# Shaping an antibody interface against the toxin RelE

The target was RelE, the toxin of an addiction module from the Terrabacteria group. Its binding site spanned the N-terminal strand, the helices that follow it, and neighboring strands and loops.

Target sequence: MPEFQLVPSKRFEDDFRELPKKIQSQVLKALDRIKTDPYHGQKLRGVKIGQYRYRVGDYRIRYDIERLAIYLHVVRHRSEVYRK

Starting antibody Fv: VH: QVQLVESGGGVVRPGRSLRLSCAASGFTFSKYLMNWVRQAPGKGLEWVAYIGHALGIIYYRDSVKGRFTISRDDSKNTLYLQMNSLRTEDTAVYYCARTFRDYDPGGIFISLMDVWGLGTTVTVSS VL: DIVMTQSPLSLSVTPGEPASISCRSSQSLLGRSGNSYLDWYLQKPGHSPQLLIYLASKRFSGVPDRFSGSGSGTEYTLKISRVEAEDVGVYYCMQTKLIPLTFGQGTKLEIK

Computed backbone of the complex, before any changes:
């Protein structure tokens, strides 16, 4: 069975560090689920970077899938727009 | 002055253990991903393991998985490699290297080992 | 694992002349954004490796402009337009697309 690799950016790790502890725990569980089935996330149309979105309460994880690698871009509150 | 200095290398017999340390200075250690990379005598570079900073994600090359443990102590600005069940093929100079991994303003993923230590030598022989 | 193959494994160059080193990967290193996950390092004699080029073609800070990288997919080239004595050492390509991170065998550059 193929095993996916999580590849977090520095920005994703910085975002994670600033999350409330409760949300950090929920994000870690979400990452386990994403690693197991990354295609379960919502695929966004018309987006070249961060094409997948996974909901964690009021927060959203944005990522891309490239072969067996899962590139974690950001984890932000749903009210925030992804910045370039 | 950004600096990485490895220590803890030595000569040991197969089956024994060593613990390598990598002391970091001149940067915010807790915000960087760290790697171990090794180089056998007269051979090329071989990546061994890395450890993330906030998430603590760890990966090993298959040949060391289960024998080596990478860890870090951010309060001491130190990276570690615990090497158990050493084999002759583990003989190498061991480097620590920090990785800058982020997206640039255009969304291009950048992942590069920009700072390397001086290396510490591990010799495993009968 | 992605296997990285360098050629030549050794070359001897007259100072002031160009040098070219090739790197081939067993799988495409091209990412979805159109960049290639391929870096070049130089290990000078008695020193640890230092980064020269990242994302196949981008020069790292402080690297002279006589160094250039090119290529895409599975084929990559490092060029030195005018070799200087300080360029002596072993050059490595490395892929950063998948774990385990993997290096080419190295290319030793010497001065005639």
């Amino acid at each position: 069975m193929p095993e996916f690799q999580l590849v977090p950016s520095k920005r994703f790790e910085d975002d994670f560090r600033e999350l409330p502890k409760k949300i950090q725990s929920q994000v870690l569980k979400a990452l386990d689920r994403i690693k197991t089935d990354p295609y379960h996330g919502q695929k966004l149309r018309g987006v070249k970077i961060g094409q997948y979105r996974y909901r964690v309460g009021d927060y959203r994880i944005r990522y891309d899938i490239e072969r067996l690698a899962i590139y974690l871009h950001v984890v932000r509150h749903r009210s925030e727009v992804y910045r370039k | 002055q950004v600096q990485l200095v490895e220590s803890g290398g030595g000569v040991v017999r197969p089956g024994r253990s060593l613990r390598l340390s990598c002391a970091a200075s001149g940067f915010t250690f807790s915000k960087y991903l760290m790697n171990w990379v090794r180089q056998a005598p007269g051979k090329g570079l071989e990546w061994v393991a890395y450890i993330g900073h906030a998430l603590g994600i760890i990966y090993y090359r298959d040949s060391v998985k289960g024998r080596f443990t990478i860890s870090r102590d951010d309060s001491k600005n130190t990276l570690y490699l615990q090497m158990n069940s050493l084999r002759t093929e583990d003989t190498a100079v061991y480097y620590c290297a920090r990785t800058f991994r982020d997206y640039d303003p255009g969304g291009i993923f950048i992942s590069l080992m920009d700072v390397w230590g001086l290396g510490t030598t591990v010799t495993v022989s009968s | 694992d992605i296997v990285m193959t360098q050629s030549p494994l050794s070359l001897s160059v007259t100072p002031g002349e160009p040098a070219s080193i090739s790197c081939r990967s067993s799988q495409s290193l091209l990412g979805r954004s159109g960049n290639s996950y391929l870096d070049w390092y130089l290990q000078k004699p008695g020193h640890s490796p230092q980064l020269l080029i990242y994302l196949a073609s981008k020069r790292f800070s402080g690297v002279p402009d006589r160094f250039s990288g090119s290529g895409s997919g599975t084929e990559y080239t490092l060029k030195i337009s005018r070799v200087e004595a300080e360029d002596v050492g072993v050059y490595y390509c490395m892929q950063t697309k998948l774990i385990p991170l993997t290096f080419g065998q190295g290319t030793k550059l010497e001065i005639k």

All structures and binding outcomes described here were computational estimates, and none was measured in the laboratory. Antibody residues are marked HC (heavy chain) or LC (light chain) and numbered sequentially along each chain; unmarked residues belong to RelE. Each step was compared with the parent sequence, meaning the best design up to that point.

## The heavy chain along the first strand and helix

In step 1, HC Gly52→Thr in CDR-H2 ranked far better than the starting design. Glycine had only grazed Glu13, whereas threonine packed against Pro8 and hydrogen-bonded to Glu13. Its methyl and hydroxyl groups probably suited a space bordered by a nonpolar ring and a carboxylate. Next door, HC His53 exchanged a hydrogen bond to Arg17 for one to Asp14. This variant became the parent sequence.

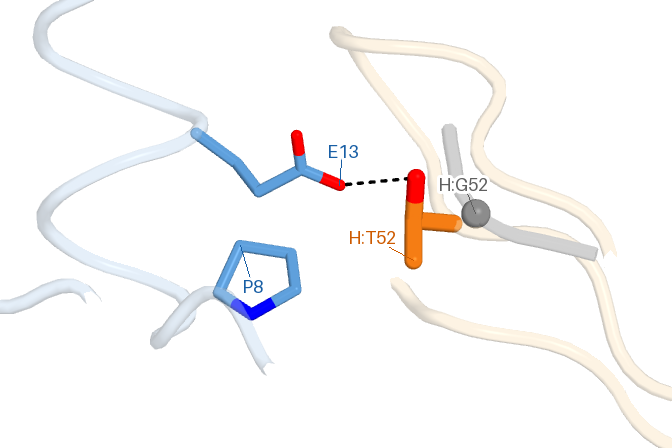
HC Gly52→Thr beside Pro8 and Glu13, with the old side chain in gray, the new one in orange and target residues in blue. Throughout, dashed lines are the polar contacts of just the one model drawn; the text follows the consensus of the predictions, so the two can differ.

Step 2, HC Arg101→Tyr in CDR-H3, was computed to be unfavorable. Arginine had lain against Val7 and shared a main-chain hydrogen bond with Lys10. Tyrosine kept neither contact and rested on Ser9 and Lys10 instead. The rigid ring may have followed the strand less easily than the flexible arginine, which was retained.

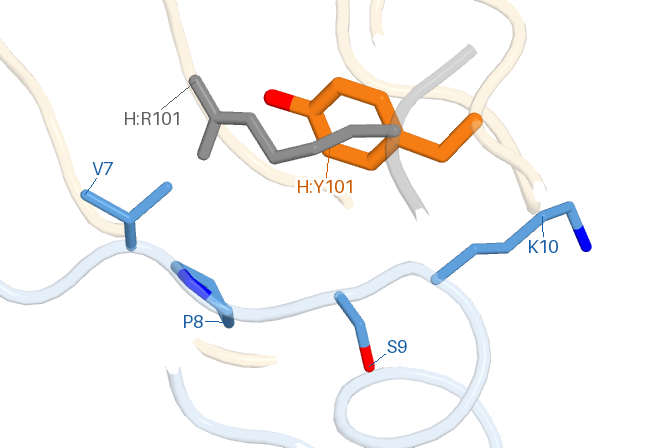
HC Arg101→Tyr with target residues Val7, Pro8, Ser9 and Lys10.

With HC Thr52→Ile in step 3, predicted affinity decreased sharply. Isoleucine packed against Pro8 and Glu13 but had no hydroxyl to offer the carboxylate. HC His53 also lost its hold on Glu13, and a new salt bridge from HC Arg101 to that residue did not compensate. Since threonine and isoleucine are both β-branched, the hydroxyl and smaller size were the likely advantages of threonine.

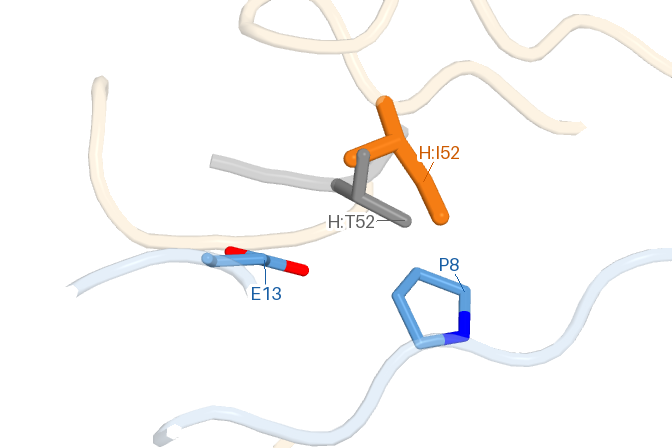
HC Thr52→Ile next to target Pro8 and Glu13.

Step 4 combined HC Leu55→Phe + LC Tyr37→His, in CDR-H2 and CDR-L1, and ranked lower. Leucine had occupied a hydrophobic pocket formed by Pro8, Phe12, Phe16 and Leu31. Phenylalanine stayed there and reached Leu28, but gave up packing and a backbone hydrogen bond with Glu13. LC His37 only brushed Tyr71, against which the tyrosine had packed. Either replacement could have caused the decline, and neither was kept.

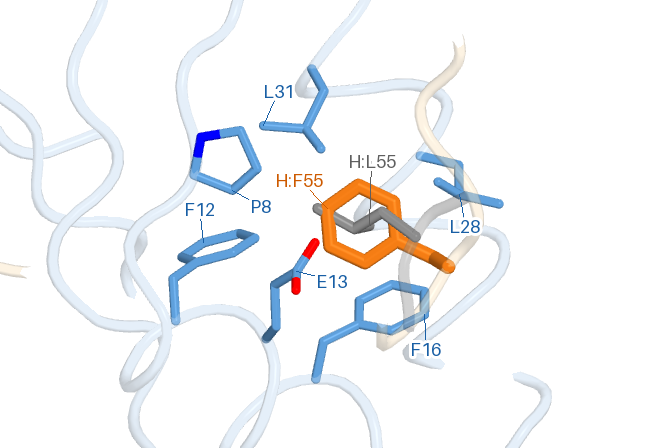
HC Leu55→Phe among target Pro8, Phe12, Glu13, Phe16, Leu28 and Leu31.

In step 5, HC Arg101→Tyr + HC Asp102→Ser ranked far worse. The tyrosine again lost the Val7 contact and the main-chain bond to Lys10. Aspartate had lightly touched Ser9, Lys10 and Arg11, while serine made no lasting contact. The decline exceeded that of step 2, suggesting that a negative charge near these two basic residues was useful, at least alongside HC Tyr101.

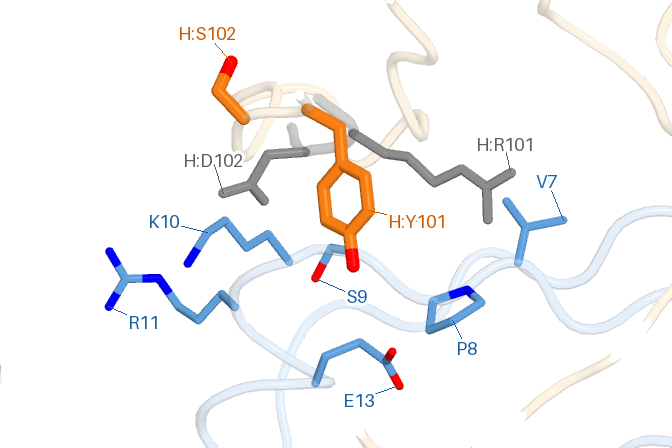
HC Arg101→Tyr + HC Asp102→Ser beside target Val7 through Arg11 and Glu13.

## The Glu66–Leu68 turn and the interface margins

Step 6, LC Gly31→Leu in CDR-L1, left predicted affinity essentially unchanged. Leucine packed against Glu66, which glycine had scarcely reached, while HC Phe100 lost contact with Lys10. A hydrocarbon side chain probably had little to gain beside a charged residue. The parent sequence was kept.

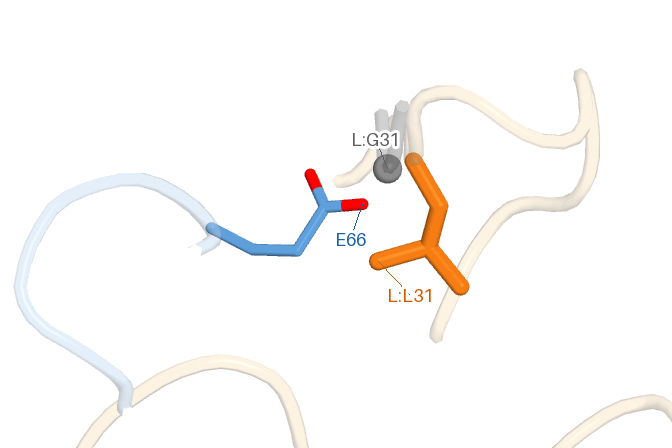
LC Gly31→Leu next to target Glu66.

The pair in step 7, HC Ser30→Gln + HC Tyr59→Thr, ranked about level with the parent sequence and was not adopted. In CDR-H1, glutamine preserved the backbone hydrogen bond to Arg17 and added packing there. In CDR-H2, threonine lost the tyrosine's contact with Gln5 and its hydrogen bond to the Leu6 backbone. A gain may have offset a loss, or both may have mattered little.

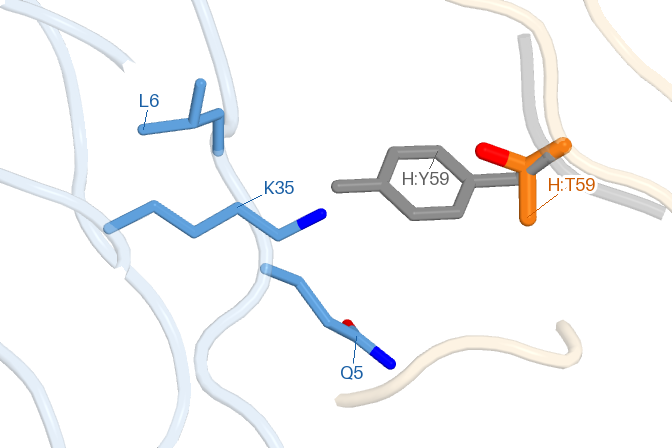
HC Tyr59→Thr with target Gln5, Leu6 and Lys35.

In step 8, LC Lys97→Arg in CDR-L3 increased predicted affinity. Lysine had placed its positive charge near Arg67 with no compensating contact. Arginine had the same like-charged neighbor, but it packed against Glu66 and Arg67 and hydrogen-bonded to the Glu66 backbone. LC Ser28 also gained a backbone hydrogen bond to Arg67. Because the charge was unchanged, the benefit probably came from the reach and broad hydrogen-bonding face of the guanidinium group. The replacement was carried forward.

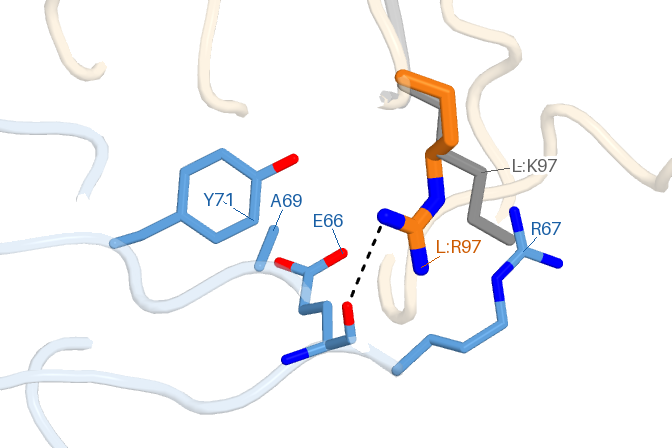
LC Lys97→Arg near target Glu66, Arg67, Ala69 and Tyr71.

Step 9, LC Leu98→Ile at the adjacent position, was computed to be neutral. Leucine had rested against Leu68, whereas its isomer made only a glancing contact with Gln5. The Leu68 contact therefore seemed to contribute little, although leucine remained in the parent sequence.

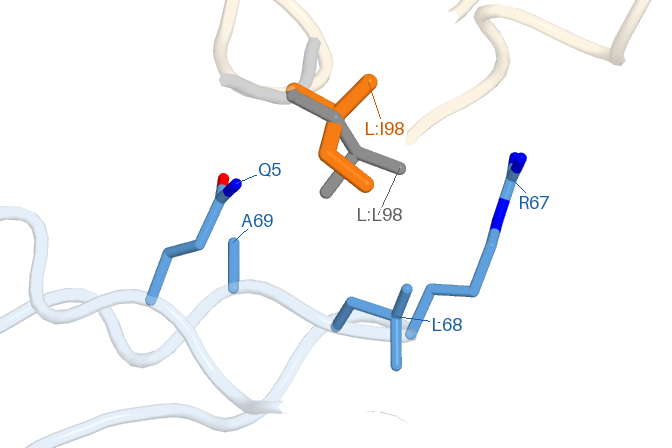
LC Leu98→Ile with target Gln5, Arg67, Leu68 and Ala69.

## The surfaces around Lys10, Glu13 and Tyr71

HC His53→Gly, in step 10, ranked about the same as the parent sequence and was not kept. In that parent, the histidine had packed against Glu13 and hydrogen-bonded to Arg17. Glycine lost both contacts but preserved the backbone hydrogen bond to Glu13. This CDR-H2 position appeared to work mainly through its main chain.

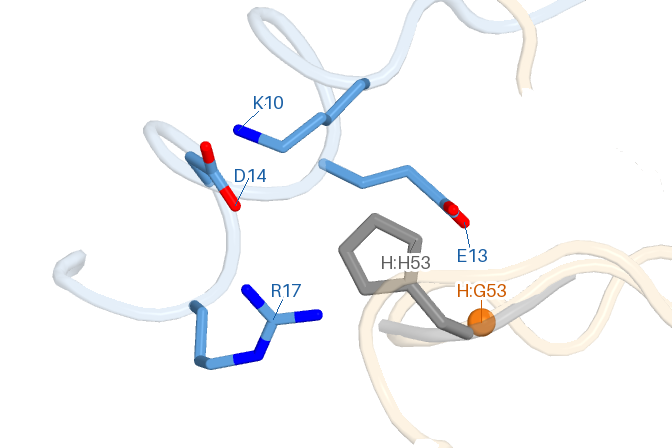
HC His53→Gly beside target Lys10, Glu13, Asp14 and Arg17.

In step 11, HC Phe100→His in CDR-H3 made no appreciable difference to predicted affinity. Phenylalanine had lain against Lys10, and histidine found no stable partner. HC Arg101 also lost its Val7 packing and its main-chain bond to Lys10. Since those losses were tolerated here, they were unlikely to be the whole explanation for step 2. Phenylalanine stayed.

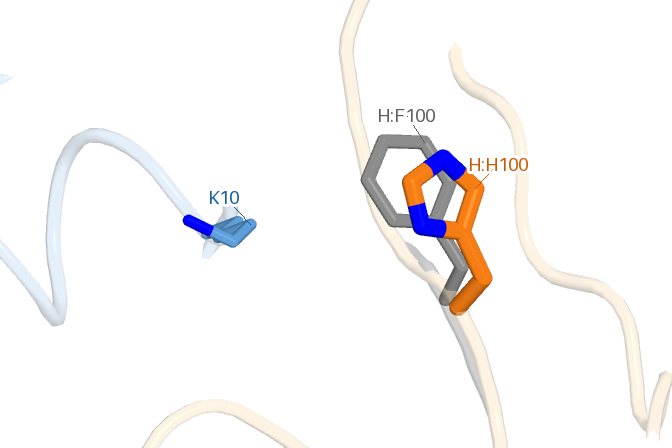
HC Phe100→His next to target Lys10.

Step 12, LC Gly31→Phe + LC Tyr37→Asp, was also computed to be neutral. The new phenylalanine covered Glu66 and Tyr71, where glycine had hardly made contact, and the aspartate remained as peripheral as the tyrosine before it. LC Arg97 gained a salt bridge to Glu66, while HC Phe100 lost its Lys10 contact. As in step 6, added bulk at LC position 31 came with no net gain, and the parent sequence stood.

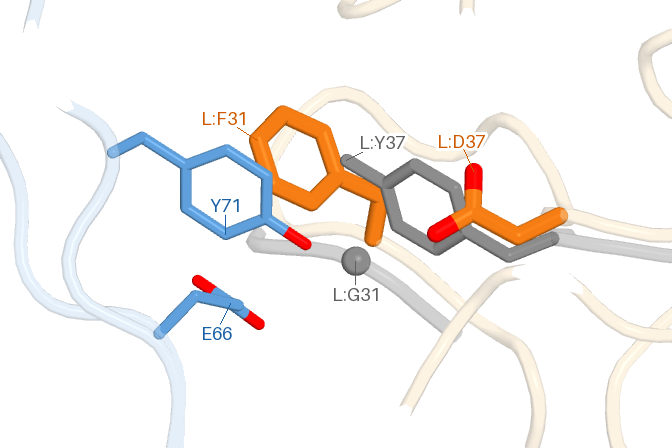
LC Gly31→Phe + LC Tyr37→Asp with target Glu66 and Tyr71.

In step 13, HC Lys31→Val + HC Ile57→Pro ranked far lower. The lysine, in CDR-H1, had packed against Lys10 despite their like charges, and the isoleucine, in CDR-H2, had covered Leu6 and Pro8. The variant could not be placed reliably on the target, so its contacts offered no explanation. Proline restricts the backbone and lacks an amide hydrogen, and it may have distorted CDR-H2, but its effect was not separated from that of valine.

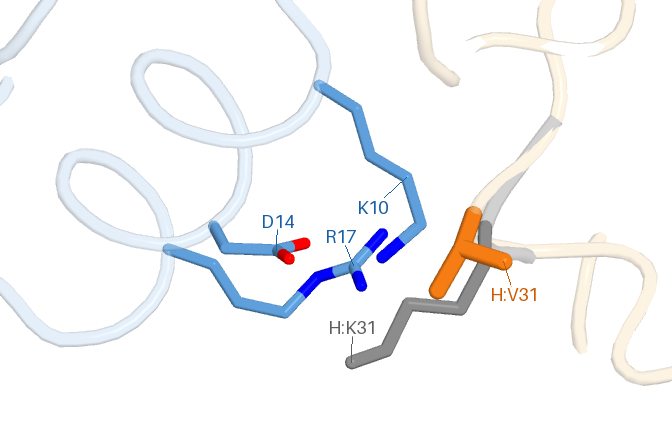
HC Lys31→Val, superimposed on the pose of the parent sequence, with target Lys10, Asp14 and Arg17.

Step 14, HC Lys31→Glu + HC His53→Ala, was computed to be favorable. Glutamate kept the packing against Lys10 while replacing a like charge with an opposite one. Alanine shed the histidine's side-chain contacts with Glu13 and Arg17 but held the backbone bond to Glu13. Relief of charge repulsion was a plausible cause, given that removing the histidine in step 10 had been neutral. However, alanine is less flexible than glycine and might also have contributed. Both replacements entered the parent sequence.

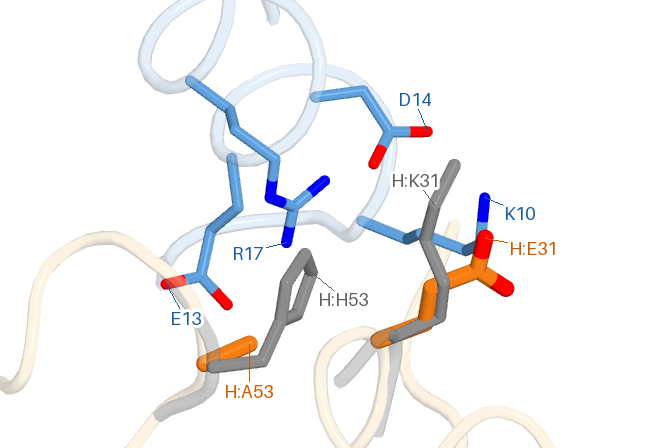
HC Lys31→Glu + HC His53→Ala beside target Lys10, Glu13, Asp14 and Arg17.

## The tip of CDR-H2 and the pocket at Phe12 and Phe16

With HC Leu55→Gln + LC Ser28→Met in step 15, predicted affinity decreased greatly. Glutamine still lay among Pro8, Phe12 and Phe16 and reached Leu28, but it lost the leucine's contacts with Leu31 and Glu13. The hydrogen bonds from HC Thr52 and HC Ala54 to Glu13 disappeared as well. In CDR-L1, methionine preserved the backbone bond to Arg67. A polar amide in a nonpolar pocket was thus the likelier cause, although neither replacement was tested alone.

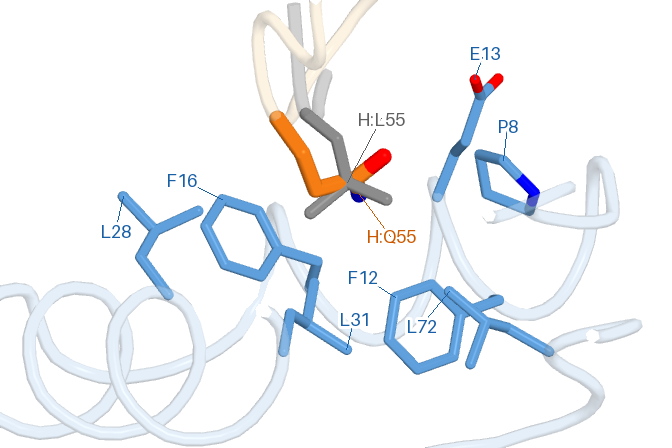
HC Leu55→Gln among target Pro8, Phe12, Glu13, Phe16, Leu28, Leu31 and Leu72.

In step 16, HC Leu55→Lys ranked far worse than the parent sequence. Leucine had fitted the hydrophobic pocket, whereas the lysine variant gave no dependable model of the complex. The cost of burying a charged amine among nonpolar side chains was a reasonable inference. Together with steps 4 and 15, the result suggested that this pocket selected for both hydrophobicity and shape.

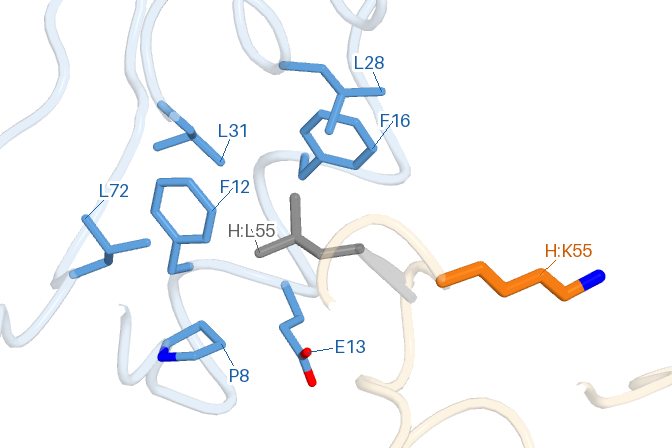
HC Leu55→Lys with target Pro8, Phe12, Glu13, Phe16, Leu28, Leu31 and Leu72.

Step 17, HC Ala54→Leu + LC Tyr37→Phe, was computed to be strongly unfavorable. Alanine had sat against Glu13 and Arg17, with a backbone hydrogen bond to Glu13. Leucine packed against Phe16 and Arg17 and lost that bond. HC Thr52 also lost its bond to Glu13, HC Leu55 its contact with Leu31, and HC Glu31 its contact with Lys10. LC position 37 touched the target only lightly with either ring. The bulkier leucine may have pushed CDR-H2 out of position, though a light-chain contribution could not be excluded.

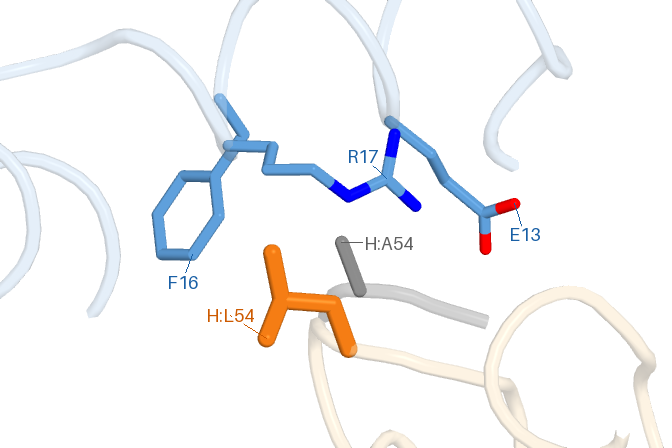
HC Ala54→Leu beside target Glu13, Phe16 and Arg17.

## The interface as a whole

The best design of the series was that of step 14, which ranked far better than the start and had a confidently predicted interface. It carried HC Lys31→Glu + HC Gly52→Thr + HC His53→Ala + LC Lys97→Arg.

Final antibody Fv: VH: QVQLVESGGGVVRPGRSLRLSCAASGFTFSEYLMNWVRQAPGKGLEWVAYITAALGIIYYRDSVKGRFTISRDDSKNTLYLQMNSLRTEDTAVYYCARTFRDYDPGGIFISLMDVWGLGTTVTVSS VL: DIVMTQSPLSLSVTPGEPASISCRSSQSLLGRSGNSYLDWYLQKPGHSPQLLIYLASKRFSGVPDRFSGSGSGTEYTLKISRVEAEDVGVYYCMQTRLIPLTFGQGTKLEIK

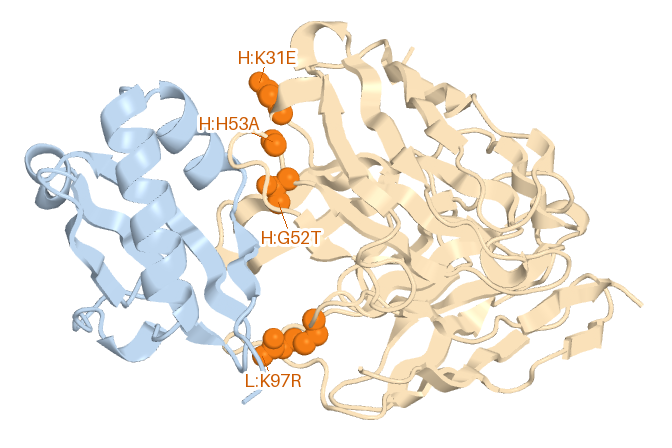
The final complex, with RelE in pale blue, the antibody in pale orange and the side chains that differ from the start as orange spheres.

The predictions favored a binder anchored by a closely fitted CDR-H2. This meant a small hydroxyl-bearing threonine at HC 52 between Pro8 and Glu13, a compact alanine at HC 54, and leucine at HC 55 in the hydrophobic pocket. Backbone hydrogen bonds joined HC 53 through HC 55 to Glu13, with no need for a large side chain at HC 53, while HC Ile57 covered Leu6 and Pro8.

Around this anchor, the preferred design had arginine at HC 101 along the first strand, acidic residues at HC 31 and HC 102 near Lys10, and arginine at LC 97 against Glu66 and Arg67. HC Tyr103, HC Phe109, LC Arg32 and LC Ile99 also made contacts but were never varied.

The predictions argued most directly against glycine or isoleucine at HC 52, lysine at HC 55 and tyrosine at HC 101. Paired replacements also cast doubt on polar or aromatic residues at HC 55, bulk at HC 54, proline at HC 57 and loss of the acid at HC 102. Extra packing at the margins brought no computed advantage, so the priorities were to fill the pocket, satisfy Glu13 and complement the neighboring charges.